# Changes to a minibinder directed at MntR

The target is the bacterial transcriptional regulator MntR.

Target sequence: MNTEPGGRSDSTQRSAASPKTGGAPDPAFAQRFARTREDHASETAEDYVELIDQLHREQGEARVVDIAARLGVSHVTASRTIARLQKDGLVTARKYRAIFLTELGVALARESRRRHAVVLDFLRALGVGDVQAHLDAEGIEHHTSPETLAAMERFLRGSETR

Starting binder sequence: MKKKFKNLEEAANAFMKYFYEKKGNSVPENDEEALADFEEVFKEFYKKYGERVGLSYEEAKKEFKKLFKEIYIQ

Folding the sequences together gives this model.
Amino acid sequence: MNTEPGGRSDSTQRSAASPKTGGAPDPAFAQRFARTREDHASETAEDYVELIDQLHREQGEARVVDIAARLGVSHVTASRTIARLQKDGLVTARKYRAIFLTELGVALARESRRRHAVVLDFLRALGVGDVQAHLDAEGIEHHTSPETLAAMERFLRGSETR
Amino acid sequence: MKKKFKNLEEAANAFMKYFYEKKGNSVPENDEEALADFEEVFKEFYKKYGERVGLSYEEAKKEFKKLFKEIYIQ
């Protein structure tokens, strides 16, 4: 059982190999490799479908070059992600550049946008400045449970000023 | 000689951008037509930029075709 877990602080674990000792990576952009490669599948999907929906509203079409530019990723990275989203039933790609959301993709984009709005409004209500609130909302929204979002919503209703 | 791409990923990105510029408004009817588009554009790309790729024609074609299939044939 690799068990794990580092079994010294958290006893709720199922299984894990103990991590091997190693030096911490440098905090440069390159250090985001592990996070990008392993943790991003679902949060990447949410970011992409939300952006595709936004591009359709703003300019009438969603193109890979626009997605790559907006997300700060290479054209190849964006193209590979779109191909995966198509396999997952979230988008369809007609013509080499025309990307459309499926019904499932629209639903995911709508929920992602709703979650973003709630988190952003909560951070603003805490007094976080606009620029930082937007940055932090992007980092937080994909990892916020339904329970936490509901708590944020209740807080906002109690503090909302009209 | 022109400056080489830094690595295969950069070269592949350059190819896919070039492909998109050439064929981005096309609608292939099936996988065979899409692969024919790949062959046409890759030949032109390699003629123009092949010295910067750092792989032979056949090696680069194999690697870029694998990427192209991952994106468009799936």

All structures and effects on binding described here are inferred by computation, not measured.

## Step 1: p.Val27Lys

Binder Val27, a loop residue resting against target Lys95, becomes lysine. Predicted affinity is lower, so the starting sequence remains the working design. The variant cannot be placed reliably on MntR, but repulsion between the two lysines is a plausible cause.

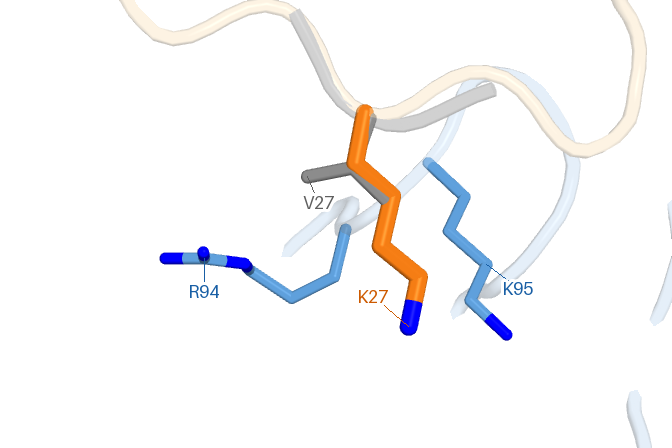
The p.Val27Lys variant overlaid on the earlier pose, with the old side chain gray, the new one orange, and target Arg94 and Lys95 blue. Here and below, any dashes link polar atoms that lie close in one sampled model; the description keeps to bonds found in a majority of the models.

## Step 2: p.Phe19Trp

In the binder's first helix, tryptophan replaces Phe19, which lies against target Tyr96. The modelled interaction gets weaker, and phenylalanine stays. No dependable binding arrangement emerges; the larger indole may not fit beside Tyr96.

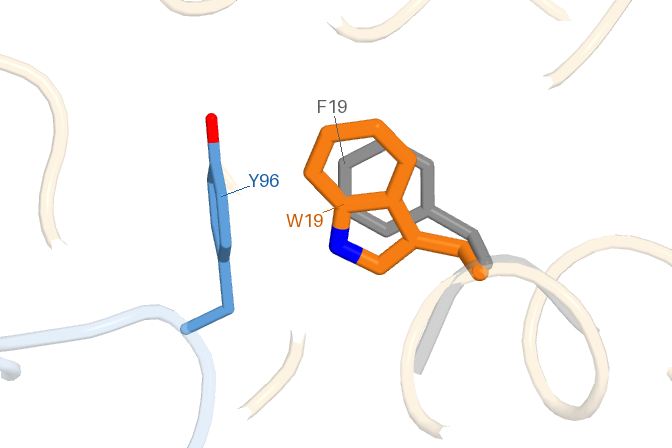
The p.Phe19Trp variant overlaid on the earlier pose, beside target Tyr96.

## Step 3: p.Val27Thr

Binder Val27, the neighbour of target Lys95, now becomes threonine. This change is expected to enhance affinity and is carried forward. Thr27 only grazes Lys95, and binder Ser26 loses its packing against target Tyr96, so the contacts do not explain the gain. A small, uncharged polar residue may suit these charged surroundings.

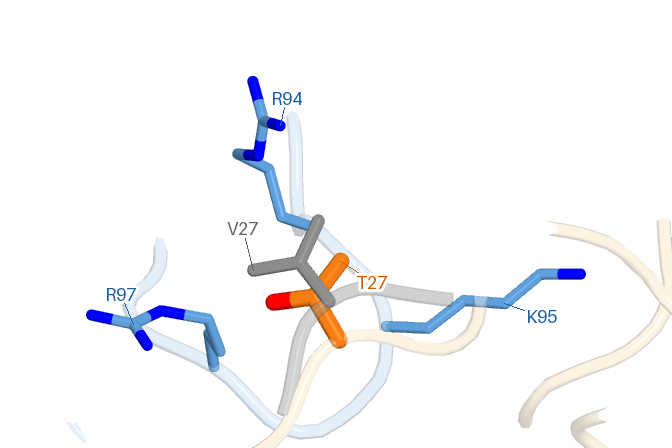
The p.Val27Thr change near target Arg94, Lys95 and Arg97.

## Step 4: p.Ala34Tyr

Ala34, in the binder's second helix, scarcely reaches target Tyr96 and is replaced by tyrosine. The variant scores below the working design and is set aside. Both the new ring and binder Ser26 settle against Tyr96, added contact that leaves the decline unexplained.

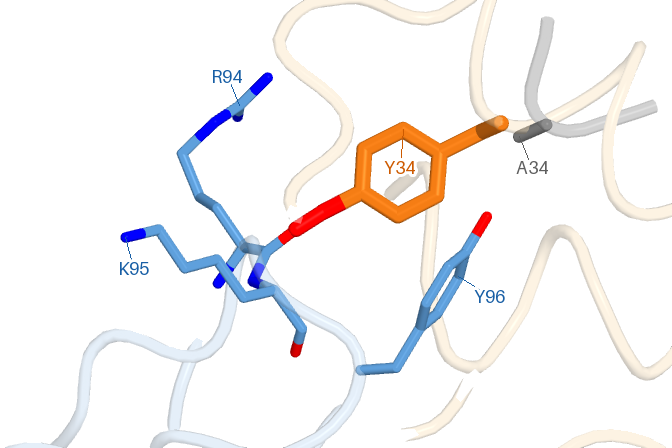
The p.Ala34Tyr change near target Arg94, Lys95 and Tyr96.

## Step 5: p.Asn13Val + p.Pro28Tyr + p.Asp37Val

Binder Asn13, in the first helix, hydrogen-bonds to the backbone of target His75 and Val76. The binder's loop residue Pro28 meets target Lys95 and Tyr96, while its second-helix Asp37 hydrogen-bonds to Tyr96. With all three replaced, predicted affinity is far lower, and none of the changes is kept. The binding mode is uncertain. Valine side chains cannot supply those hydrogen bonds, and losing proline may loosen the loop, but these effects cannot be separated.

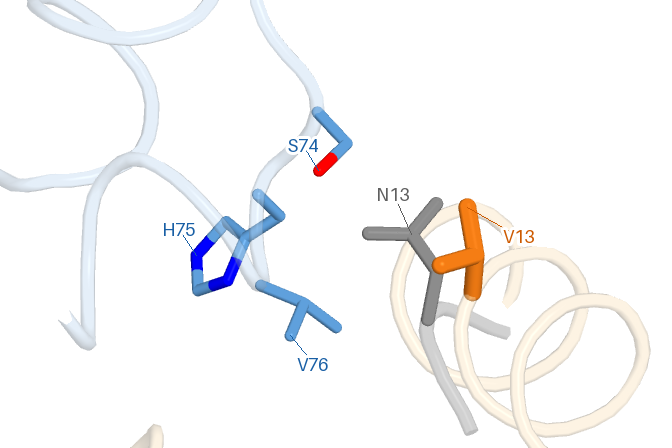
The p.Asn13Val change beside target Ser74, His75 and Val76.

## Step 6: p.Lys23Arg + p.Ile71Leu + p.Ile73Leu

Lys23, in the binder's first helix, leans on target Tyr96. In its third helix, Ile71 contacts target Ser79 and Arg80, and Ile73 brushes target Lys95. The modelled interaction gets much weaker, and the set is dropped. No reliable placement is found. Although each change is conservative, altered branching or a broader charged group may spoil a close fit.

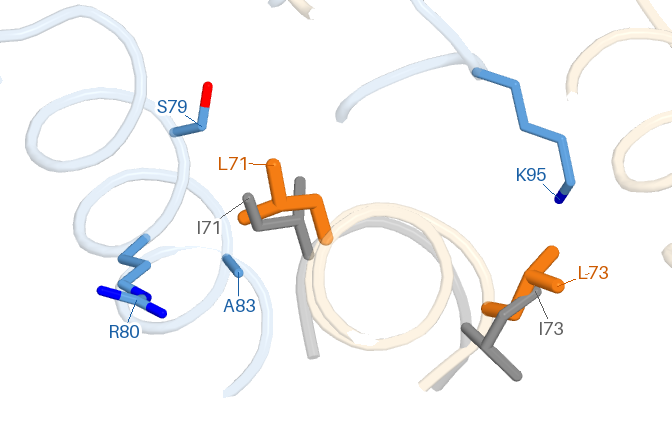
The p.Ile71Leu and p.Ile73Leu changes with target Ser79, Arg80, Ala83 and Lys95.

## Step 7: p.Gly24Val

Valine replaces Gly24, a binder loop residue in marginal contact with target Tyr96 and Arg97. The change is expected to reduce affinity, so glycine remains. Val24 engages them no more closely, although binder Ala34 now meets target Lys95. The loop may need a backbone conformation that glycine adopts more easily.

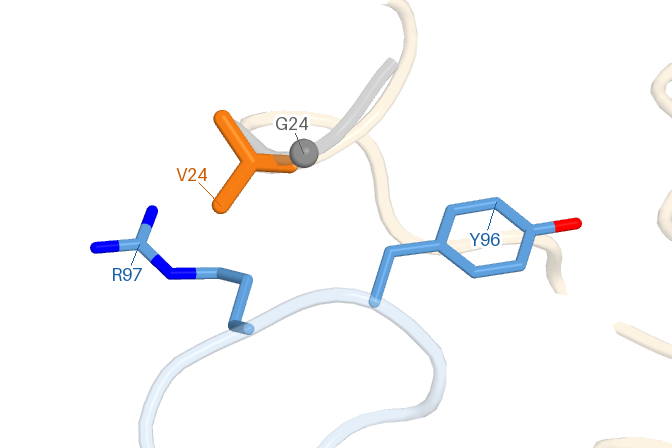
The p.Gly24Val change beside target Tyr96 and Arg97.

## Step 8: p.Leu67Ala

Leu67, in the binder's third helix, sits against target Val76 and Arg80 and is shortened to alanine. The variant scores far below the working design and is discarded. Its position on MntR is unresolved, but alanine probably leaves the hydrophobic Val76 poorly covered.

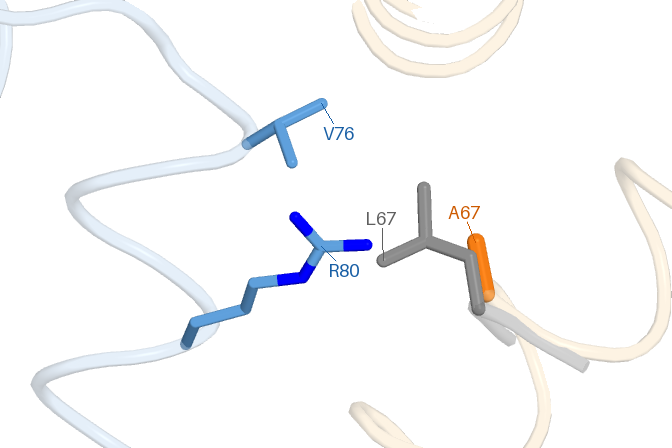
The p.Leu67Ala change facing target Val76 and Arg80.

## Step 9: p.Tyr72Phe

This change removes the hydroxyl from binder Tyr72, a third-helix residue touching target Tyr96. Predicted affinity is higher, and the variant becomes the working design. Phe72 contacts target Lys95 and Tyr96, with a backbone hydrogen bond to Lys95. Binder Tyr20 gains contact with target Val64 and a hydrogen bond to target Ser79. Meanwhile, binder Asn13 trades its bonds to the target backbone for one to Ser74, and binder Ile71 loses its packing against target Arg80. The less polar ring may let the binder seat differently.

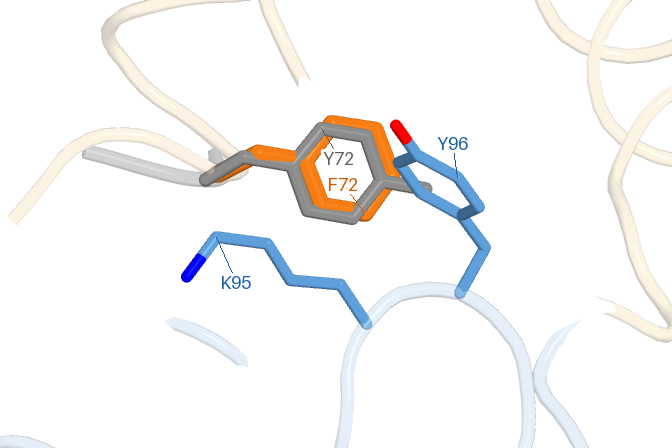
The p.Tyr72Phe change beside target Lys95 and Tyr96.

## Step 10: p.Asn13Asp + p.Asn25Asp + p.Ala34Tyr

Binder Asn13 touches target Val76 and hydrogen-bonds to Ser74. The binder's loop residue Asn25 skims target Arg63 and Arg97, and its Ala34 skims target Lys95 and Tyr96. The modelled interaction gets stronger, and all three changes are adopted.

Asp13 hydrogen-bonds to target His75 and to the backbone of His75 and Val76, Asp25 forms a salt bridge with Arg97, and Tyr34 lies against Tyr96. Binder Gly24 gains backbone-to-backbone bonds with Tyr96 and Arg97, while some contacts with His75 and Lys95 disappear. The carboxylates plausibly complement the target's hydrogen-bond donors and positive charge. No single change can be credited, however, and p.Ala34Tyr alone is unfavorable in step 4.

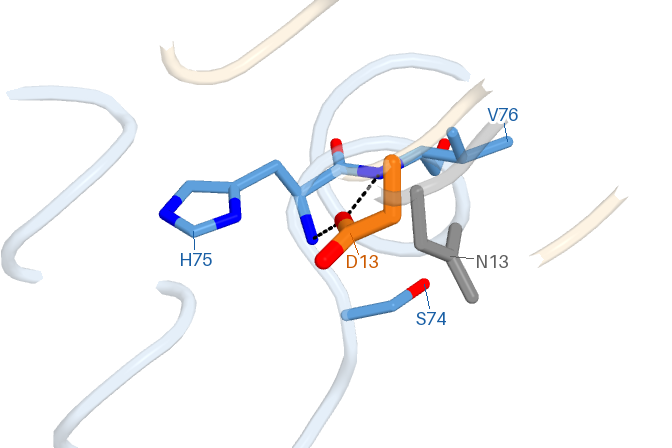
The p.Asn13Asp change beside target Ser74, His75 and Val76.

## Step 11: p.Glu70Asp

Glu70, in the binder's third helix, forms a salt bridge with target Arg80 and is shortened to aspartate. Predicted affinity is essentially unchanged, and glutamate is retained. Asp70 hardly reaches Arg80, and binder Gln74 loses its hold on target Ala83, suggesting that the salt bridge contributes little overall.

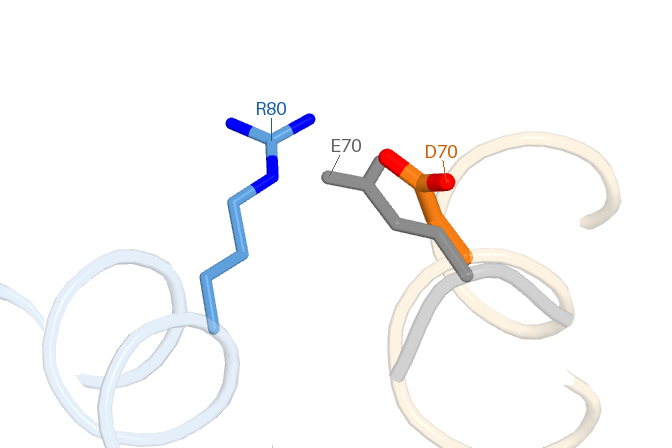
The p.Glu70Asp change facing target Arg80.

## Step 12: p.Gln74Trp

Tryptophan replaces the binder's terminal Gln74, which touches target Ala83 and hydrogen-bonds to its backbone. This is expected to reduce affinity sharply and is not kept. Trp74 lies against target Gln86 instead. Since the Ala83 contacts vanish without evident cost in step 11, the bulky ring may matter more than the missing bond.

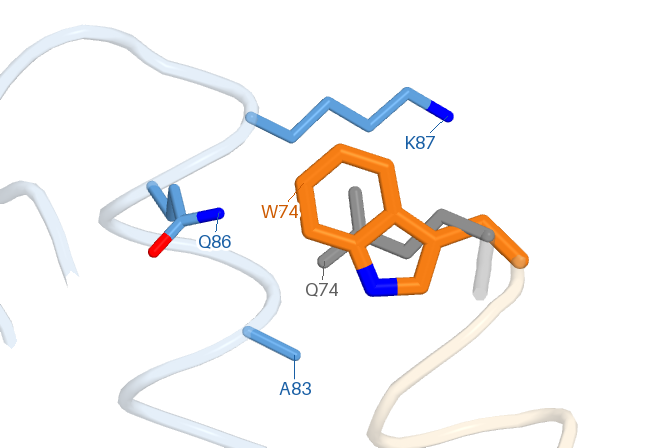
The p.Gln74Trp change near target Ala83, Gln86 and Lys87.

## Step 13: p.Asp25Tyr + p.Thr27Asp + p.Gln74Lys

Binder Asp25 pairs with target Arg97, binder Thr27 rests on target Lys95, and binder Gln74 bonds to target Ala83. Replacing them makes the modelled interaction much weaker, so the working design stands. Tyr25 contacts and hydrogen-bonds to Arg97, Asp27 stays against Lys95, and Lys74 only brushes target Ala83 and Lys87. Binder Gly24 loses its backbone bonds, and binder Tyr20 its packing against Arg97. These losses, the missing salt bridge and repulsion near Lys87 could each contribute.

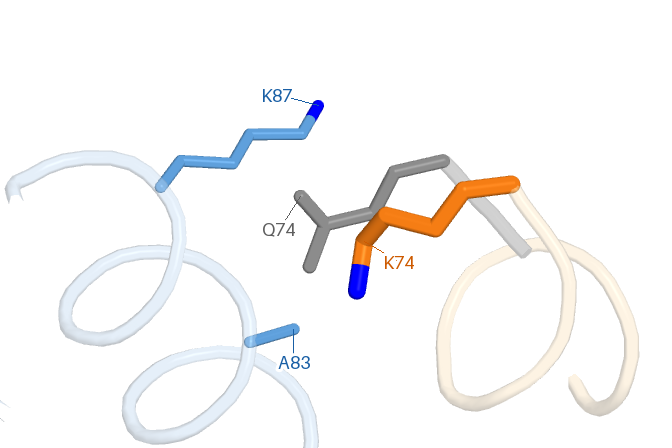
The p.Gln74Lys change near target Ala83 and Lys87.

## Step 14: p.Glu29Lys + p.Tyr34Ala + p.Glu51Asp

Binder Tyr34 contacts target Tyr96, whereas Glu29 in the binder's loop and Glu51 in its second helix have no consistent target partner. The variant scores below the working design and is not carried forward. Ala34 scarcely reaches Tyr96, and binder Phe68 loses its packing there. Binder Thr27 shifts from target Lys95 to the Arg94 backbone, and binder Gln74 loses its hydrogen bond. Thinner packing around Tyr96 may contribute, but the accompanying changes and step 4 leave the value of Tyr34 uncertain.

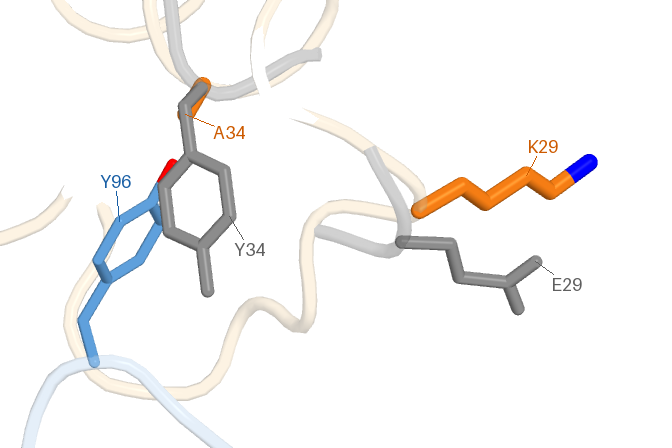
The p.Tyr34Ala and p.Glu29Lys changes with target Tyr96.

## Step 15: p.Pro28Trp

Binder Pro28, in the loop against target Tyr96, becomes tryptophan. Predicted affinity is far lower, and proline stays. No trustworthy bound arrangement results. As may also happen in step 5, a large aromatic residue could crowd the site or reshape the loop.

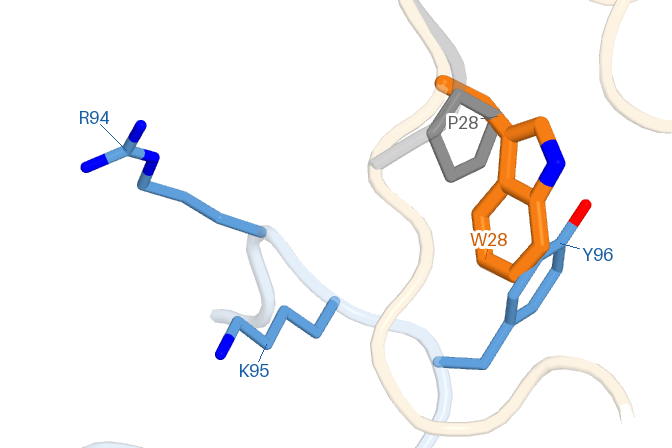
The p.Pro28Trp variant overlaid on the earlier pose, near target Arg94, Lys95 and Tyr96.

## Step 16: p.Ala12Gly + p.Glu21Gln + p.Asp37Asn

In the binder's first helix, Ala12 and Glu21 lightly touch target Val76 and Arg97, respectively, while binder Asp37 hydrogen-bonds to target Tyr96. Together the changes are expected to reduce affinity greatly, and they are rejected. The complex cannot be modelled with confidence. Glycine may destabilize the helix, and the amides remove negative charge near a basic target loop, but no cause is isolated.

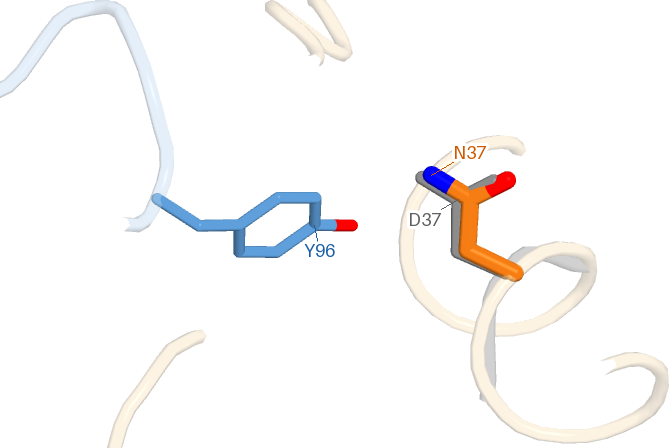
The p.Asp37Asn change overlaid on the earlier pose, beside target Tyr96.

## The resulting design and what MntR favors

The best design comes from step 10 and carries p.Asn13Asp + p.Asn25Asp + p.Val27Thr + p.Ala34Tyr + p.Tyr72Phe. Its predicted affinity is far higher than that of the starting binder, and its interface is modelled with confidence.

Final binder sequence: MKKKFKNLEEAADAFMKYFYEKKGDSTPENDEEYLADFEEVFKEFYKKYGERVGLSYEEAKKEFKKLFKEIFIQ

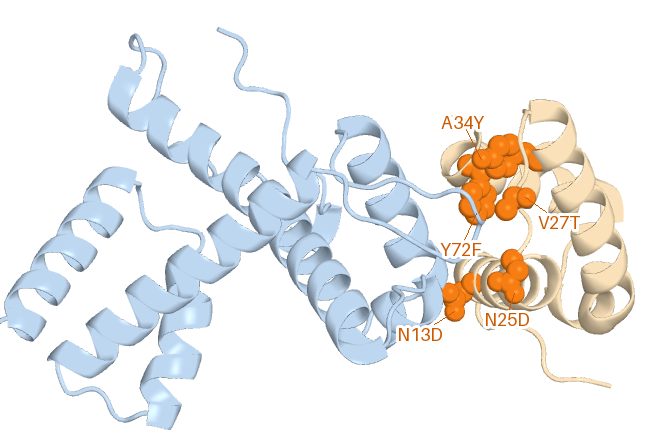
The whole final complex, with the target pale blue, the binder pale orange and side chains that differ from the start as orange spheres.

The predictions favor a binder that surrounds target Tyr96, here with Phe19, Tyr20, Lys23, Ser26, Pro28, Tyr34, Asp37, Phe68 and Phe72. Phenylalanine is preferred to tryptophan at binder position 19 and to tyrosine at 72. The binder loop, which bonds to the target backbone, fares best with glycine at 24, threonine at 27 and proline at 28.

Along the target helix, the models favor hydrophobic cover of Val76, supplied by binder Leu67 and Met16, with binder Tyr20 and Ile71 meeting target Ser79. They also support aspartates at binder positions 13, 25 and 37, facing target His75, Arg97 and Tyr96, respectively, though this evidence comes only from combined changes.

The predictions argue against tryptophan at binder positions 19, 28 and 74, valine at 24, lysine at 27 and truncation to alanine at 67. Overall, they appear to reward close fit and complementary polarity more than added bulk.